Q: The target is an archaeal Endonuclease V, with this sequence: MNDSFETLEHIGGVDASYRDRHAYGSCVVLNRAMDVLEVATSMTKVTFPYIPTFFSYHEFPVVKEAVQKVKTRIDLLFVDGNGLIHPRLGFASHLGIAVDLPTIGVAKNLLCGNLPRKPKEVGETQPVRLNDEVVGYAAKTYKTANPIYISPGHRISLDSARRITFDFCEYKLPEPIRNAHKESKRLRSHSM

The starting minibinder has this sequence: MNARQLRIYEKYRKSFLAEYEAVVAMWQQAAMDGDEKRANALANKMYRMLKQFRKTVEKIEAM

Structure prediction before any mutation:
Amino acid sequence: MNDSFETLEHIGGVDASYRDRHAYGSCVVLNRAMDVLEVATSMTKVTFPYIPTFFSYHEFPVVKEAVQKVKTRIDLLFVDGNGLIHPRLGFASHLGIAVDLPTIGVAKNLLCGNLPRKPKEVGETQPVRLNDEVVGYAAKTYKTANPIYISPGHRISLDSARRITFDFCEYKLPEPIRNAHKESKRLRSHSM
Amino acid sequence: MNARQLRIYEKYRKSFLAEYEAVVAMWQQAAMDGDEKRANALANKMYRMLKQFRKTVEKIEAM
Repeated sequence: MNDSFETLEHIGGVDASYRDRHAYGSCVVLNRAMDVLEVATSMTKVTFPYIPTFFSYHEFPVVKEAVQKVKTRIDLLFVDGNGLIHPRLGFASHLGIAVDLPTIGVAKNLLCGNLPRKPKEVGETQPVRLNDEVVGYAAKTYKTANPIYISPGHRISLDSARRITFDFCEYKLPEPIRNAHKESKRLRSHSM
Repeated sequence: MNARQLRIYEKYRKSFLAEYEAVVAMWQQAAMDGDEKRANALANKMYRMLKQFRKTVEKIEAM
């Protein structure tokens, strides 16, 4: 898919967590200086059994609601999960379709696909292929961290997903995802 | 996308989501009923619908 954004001024990040039959979702919005402009959160009781073939769907409603609560315009959304690096289609793609936003999926582990070798140097990427097509990149983003796995979710190109992800990494993970994780953890802790 | 492509995309996305969410509701009901075979079949249909959505958007982009 082609890039669907004209400007890249407001970058979102999402995360979800689960505890005691409750799902907690967060969406943070950052500017290009990585200042946090807005935080939105959501919580719901999980009433559906877990089914492995669609296991992300228990978290989908809270993440979607958190995104929809945000008042600041989001130009691009970082999602903790996969886009095209998936046997079928990842959570980042599902969310992007549902909220009509360009999305980048970022995962800590390689879910599937062929990766002949891992990137070694900070700034290096190596292609991940499914059925001989590039679906994403393994990326070395921080000197002492294992690679992350970048894939387009929705309405973004492979090249932009790779390039923009590096623009937002101060450590291992993109700052929008790191901030969203902090907020989900904070929300879960305060509910105790 | 240009303006024409974007209008086609938005109309298609709305129609797709209505159909997709109906299938999701059937999947949820099958899961609550403990009908694992039906729930897995519906999950597979959901994935096929999403894949087809992505292909259709690529066609719209190529117009």

All structures and binding effects discussed here are computed predictions rather than measurements.

With the starting design as the parent, what does p.Glu61Lys do? Binder Glu61 lies against target Met1 and Asn2 and hydrogen bonds to the Asn2 backbone.

A: Predicted binding is much weaker. The mutant cannot be placed reliably, so its contacts are unknown. Lysine reverses the charge and cannot accept a hydrogen bond, which may explain the loss.

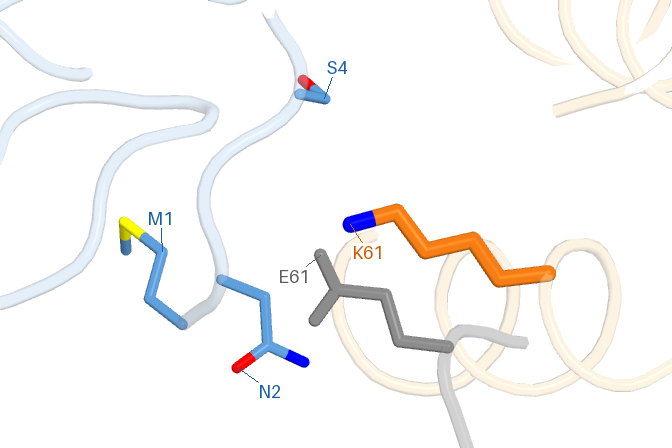
Position 61 with p.Glu61Lys, the old side chain in gray, the new in orange, and target Met1, Asn2 and Ser4 in blue. The close-ups each come from a single predicted structure, whose polar contacts are dashed; the text goes by what most predictions agree on, which may be fewer bonds.

Q: What about p.Glu61Tyr, replacing the same contacts with an aromatic side chain?

A: Predicted affinity decreases sharply. Tyrosine touches target Asn2 but makes no backbone hydrogen bond, and binder positions 54, 57 and 61 all lose target Met1. The ring seems a poor substitute for a carboxylate here.

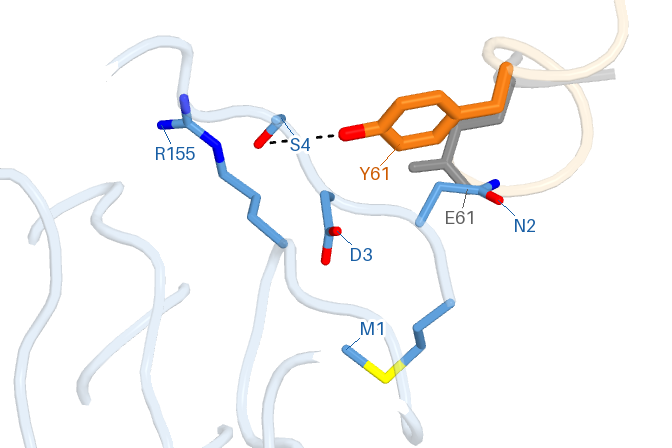
Mutation p.Glu61Tyr beside target Met1, Asn2, Asp3, Ser4 and Arg155.

Q: Binder Tyr47, in the second helix, contacts target Phe54, His86 and Arg88 and hydrogen bonds to the Thr53 backbone. How does p.Tyr47Pro fare?

A: Predicted binding is weaker. Proline keeps only target Arg88, and other contacts rearrange. Losing the ring and hydroxyl probably matters, and proline also tends to distort helices.

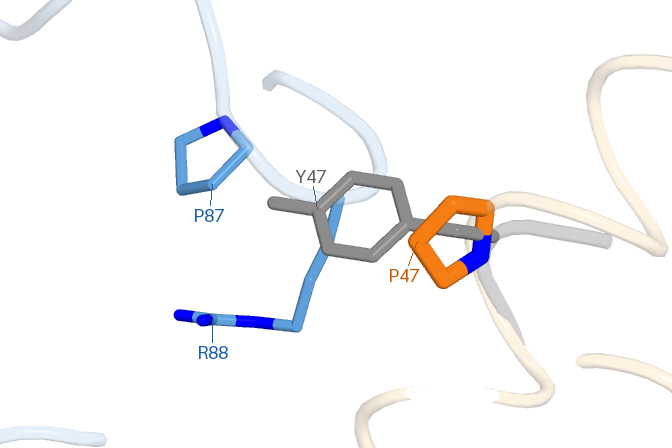
Mutation p.Tyr47Pro near target Pro87 and Arg88, with the old binder laid onto the new pose.

Q: In the first helix, binder Leu17 only grazes target Ile97 and Ala98. What happens with p.Leu17Ala?

A: There is a large decrease in predicted affinity. Alanine makes no lasting target contact, and binder Arg13 loses its hydrogen bond to the target's Ala98 backbone. Leucine may help seat this stretch of helix.

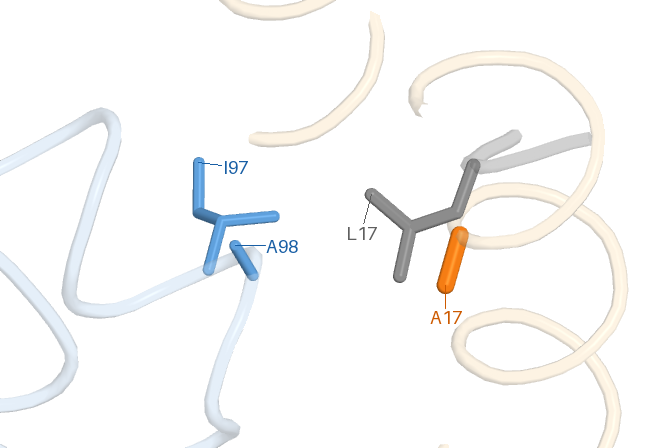
Mutation p.Leu17Ala opposite target Ile97 and Ala98.

Q: And p.Glu61Arg, at the glutamate that meets target Met1 and Asn2?

A: Predicted binding is far weaker. Arginine touches target Asn2 without the hydrogen bond, while binder Met46 and Tyr47 lose target Phe54. All three replacements remove the carboxylate, suggesting that it anchors the target's amino terminus.

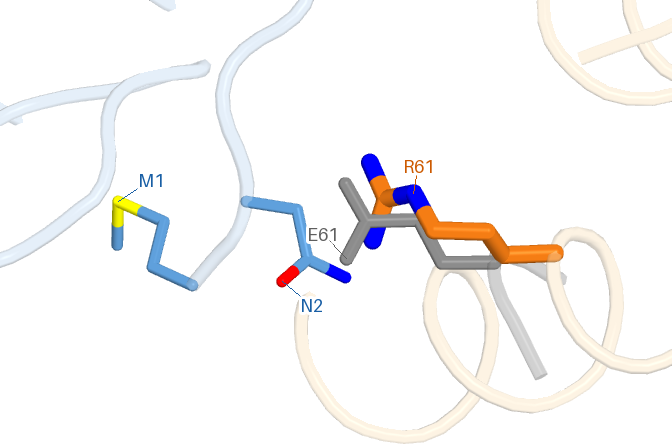
Mutation p.Glu61Arg beside target Met1 and Asn2.

Q: Binder Arg54 rests against target Met1 and Leu84. What does p.Arg54Val do?

A: Predicted affinity decreases. Valine contacts target Leu89 instead, and binder Val57 and Glu61 lose target Met1. A short, branched side chain probably lacks the reach to hold that methionine in place.

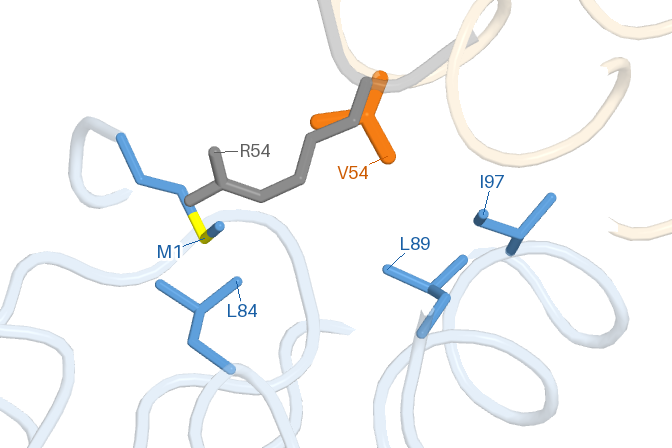
Mutation p.Arg54Val with target Met1, Leu84, Leu89 and Ile97.

Q: Binder Phe53 contacts target Ile97. How does p.Phe53Trp compare?

A: Predicted binding is much weaker, and no dependable pose emerges. The larger indole may not fit, though there are no contacts to confirm that.

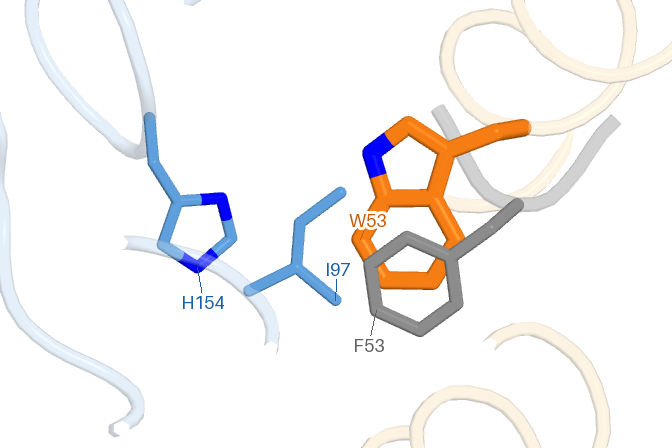
Mutation p.Phe53Trp near target Ile97 and His154.

Q: Binder Tyr20 just brushes target Phe54 and His94. What is the effect of p.Tyr20Met?

A: Predicted affinity decreases greatly. Methionine finds no steady partner, and the salt bridge from binder Glu21 to target Lys64 disappears. The rigid ring may support the interface more than its light contacts suggest.

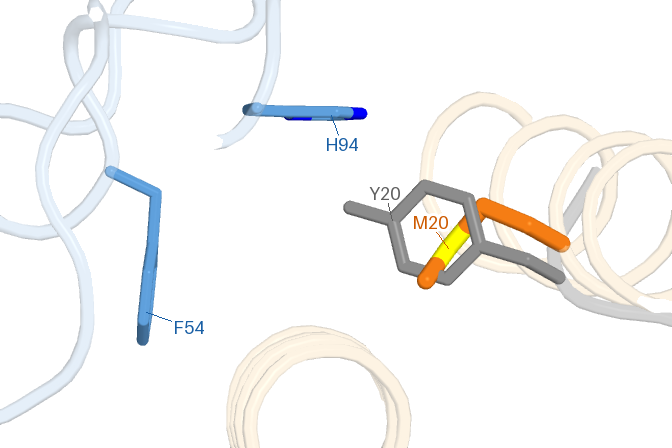
Mutation p.Tyr20Met near target Phe54 and His94.

Q: Binder Leu50 sits against target His94. What follows from p.Leu50Gln?

A: Predicted binding is stronger, and this mutant becomes the parent. Glutamine lies against target Arg88 and Leu89. Binder Arg13 and Leu17 gain packing with target Ile97, and binder Tyr20 with target Leu89, although some contacts go, including the salt bridge to target Lys64. A slender side chain with a polar tip may suit this partly charged loop and let the helices settle differently.

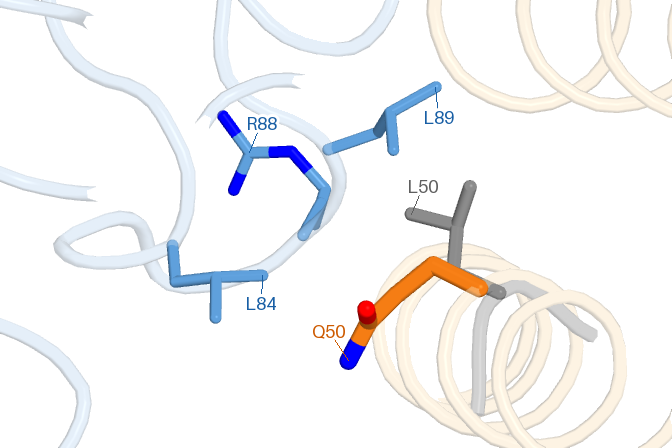
Mutation p.Leu50Gln with target Leu84, Arg88 and Leu89, the old binder laid onto the new pose.

Q: In this parent, binder Phe53 touches target Met1, Ile97 and His154. What about p.Phe53Arg?

A: The result is far weaker predicted binding. Arginine retains only target His154, and binder Tyr9 and Leu17 also lose packing. A charged group is probably ill suited to this largely nonpolar spot.

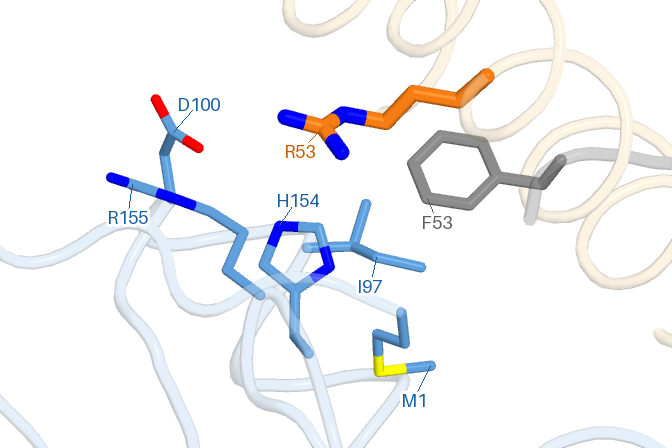
Mutation p.Phe53Arg among target Met1, Ile97, Asp100, His154 and Arg155.

Q: Binder Phe16 also leans on target Ile97. What does p.Phe16Tyr do?

A: Predicted affinity decreases steeply. Tyrosine still touches target Ile97, but the pose moves, and binder Tyr20 and Glu21 lose their contact with target Leu89 and hydrogen bond to target His94, respectively. The added hydroxyl may be hard to accommodate.

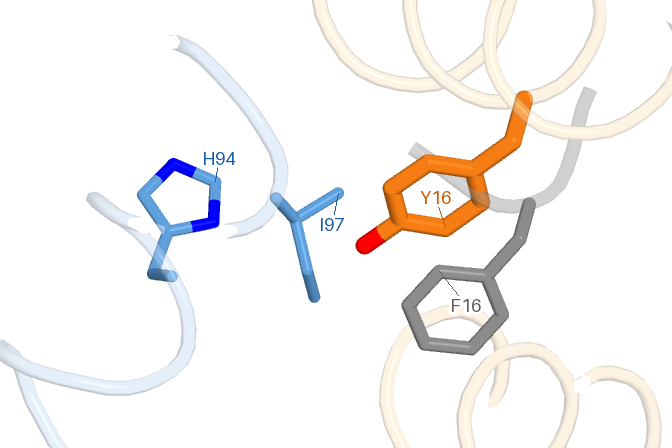
Mutation p.Phe16Tyr beside target His94 and Ile97.

Q: Binder Gln50 contacts target Arg88 and Leu89. How does p.Gln50Val fare?

A: Predicted binding is weaker. Valine keeps target Leu89 but not Arg88, and binder Phe53, Arg54 and Val57 lose target Met1. Like leucine, valine is branched and nonpolar, so glutamine's reach and amide probably suit the loop better.

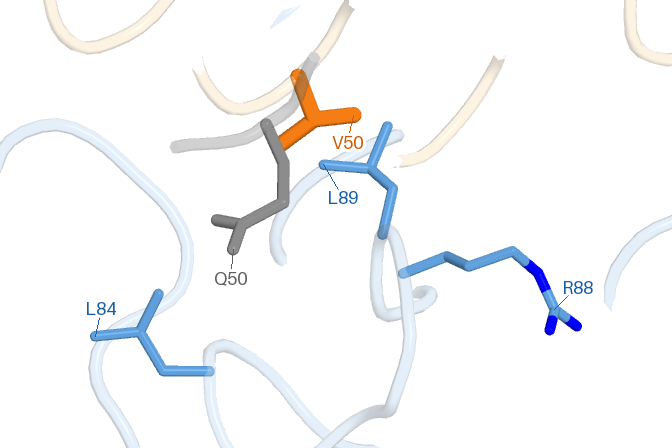
Mutation p.Gln50Val with target Leu84, Arg88 and Leu89.

Q: What does p.Phe53Leu do at the ring that meets target Met1, Ile97 and His154?

A: Predicted affinity decreases by a wide margin, and the mutant's placement is too uncertain to give contacts. Hydrophobicity alone seems insufficient, so the ring's size and flat shape may matter.

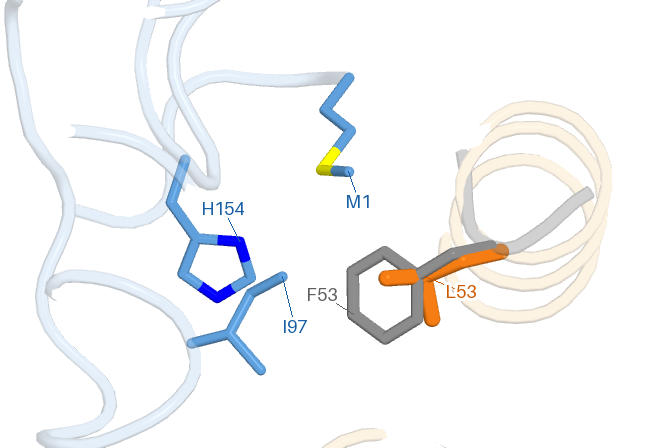
Mutation p.Phe53Leu near target Met1, Ile97 and His154, with the mutant laid onto the parent's pose.

Q: Binder Met46 lies along target Arg88 in this parent. What happens with p.Met46Phe?

A: Predicted binding is much weaker. Phenylalanine contacts target Tyr57 instead, and binder Glu21 loses its hydrogen bond to target His94. A bulky, rigid ring may be unable to follow the arginine as a flexible chain does.

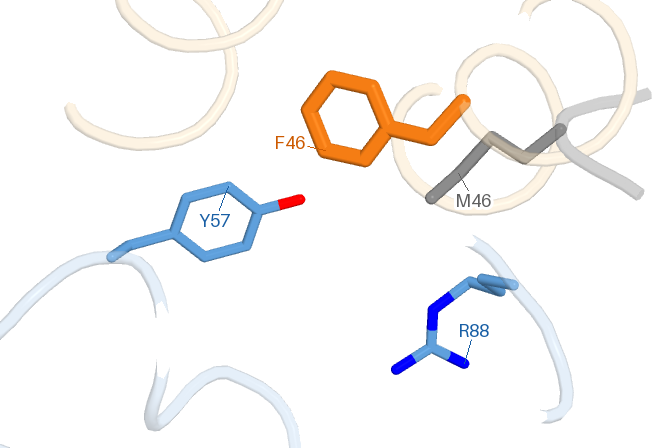
Mutation p.Met46Phe with target Tyr57 and Arg88.

Q: Binder Ala31 has no persistent target contact in this parent. What about p.Ala31Ile?

A: Predicted affinity increases, so the mutation joins p.Leu50Gln in the parent. Isoleucine reaches target Phe54, with no other contacts changing. The extra hydrocarbon probably fills a gap beside that ring.

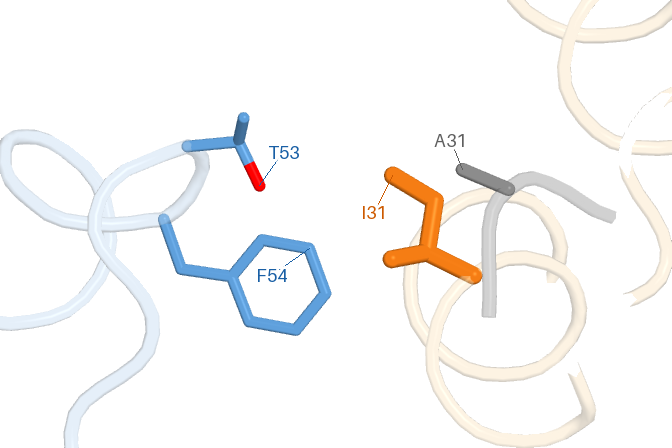
Mutation p.Ala31Ile beside target Thr53 and Phe54.

Q: Binder Phe53 still touches target Met1, Ile97 and His154. How does p.Phe53Tyr compare?

A: Predicted binding is far weaker. Tyrosine keeps target Ile97 and His154 but loses Met1, and binder Arg13 loses its salt bridge to target Asp100. Together with tryptophan, arginine and leucine, this suggests a site closely matched to an unsubstituted phenyl ring.

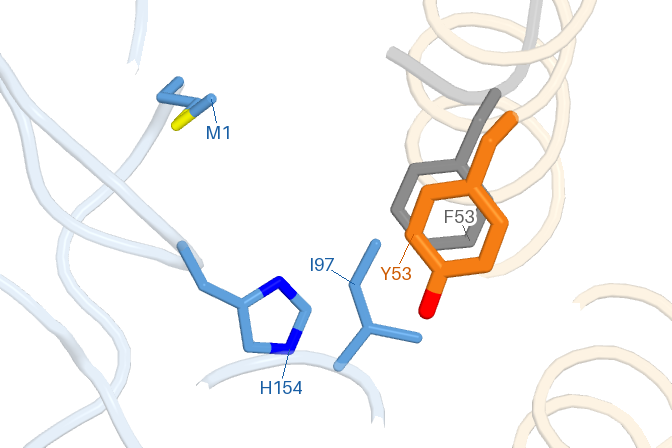
Mutation p.Phe53Tyr among target Met1, Ile97 and His154.

Q: What does p.Met46Gln do at the methionine lying along target Arg88?

A: Predicted affinity increases, and the mutation is kept. Glutamine preserves the packing and adds a hydrogen bond to target Arg88. Binder Gln50 now hydrogen bonds to that arginine's backbone, and binder Tyr20 hydrogen bonds to target Tyr57 and touches His94, while binder Met32 loses target Phe54. Glutamine probably succeeds by offering methionine's flexibility plus an acceptor that phenylalanine also lacks.

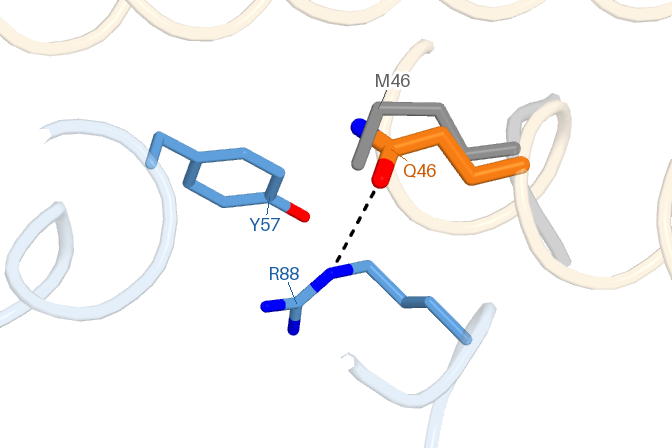
Mutation p.Met46Gln with target Tyr57 and Arg88.

Q: Which design is best overall?

A: The one combining p.Leu50Gln, p.Ala31Ile and p.Met46Gln. Its predicted binding is much stronger than the starting design's, and its interface is modelled with confidence.

Its sequence is: MNARQLRIYEKYRKSFLAEYEAVVAMWQQAIMDGDEKRANALANKQYRMQKQFRKTVEKIEAM

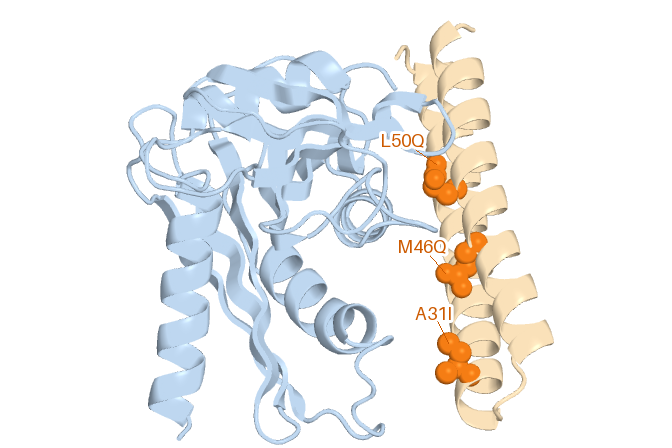
The final complex, with the target in pale blue, the binder in pale orange and side chains that differ from the start as orange spheres.

Q: What does this target want from a binder?

A: The predictions favor close nonpolar packing around target Ile97, supplied by binder Phe16, Leu17 and Phe53. Binder Tyr20 adds a ring against target Leu89 and His94, and Ile31 adds hydrophobic bulk against target Phe54.

At target Arg88, they favor flexible, neutral hydrogen bonding side chains, namely binder Gln46 and Gln50. Near the target's amino terminus, they favor the long Arg54, which also forms a salt bridge with target Glu133 in the final model, and the carboxylate of Glu61.

Binder Tyr9 and Arg13 hold target Asp100 through polar contacts, and binder Trp27 covers target Phe54 and Tyr57, but these positions are not varied, so their importance is inferred from contacts alone.

On the binder, the predictions argue against added hydroxyls at 16 and 53, changing the size or charge of Phe53, trimming Leu17 or Arg54, and removing the Tyr20 ring. They also disfavor phenylalanine at 46, proline at 47, branched nonpolar residues at 50, and basic residues or tyrosine at 61.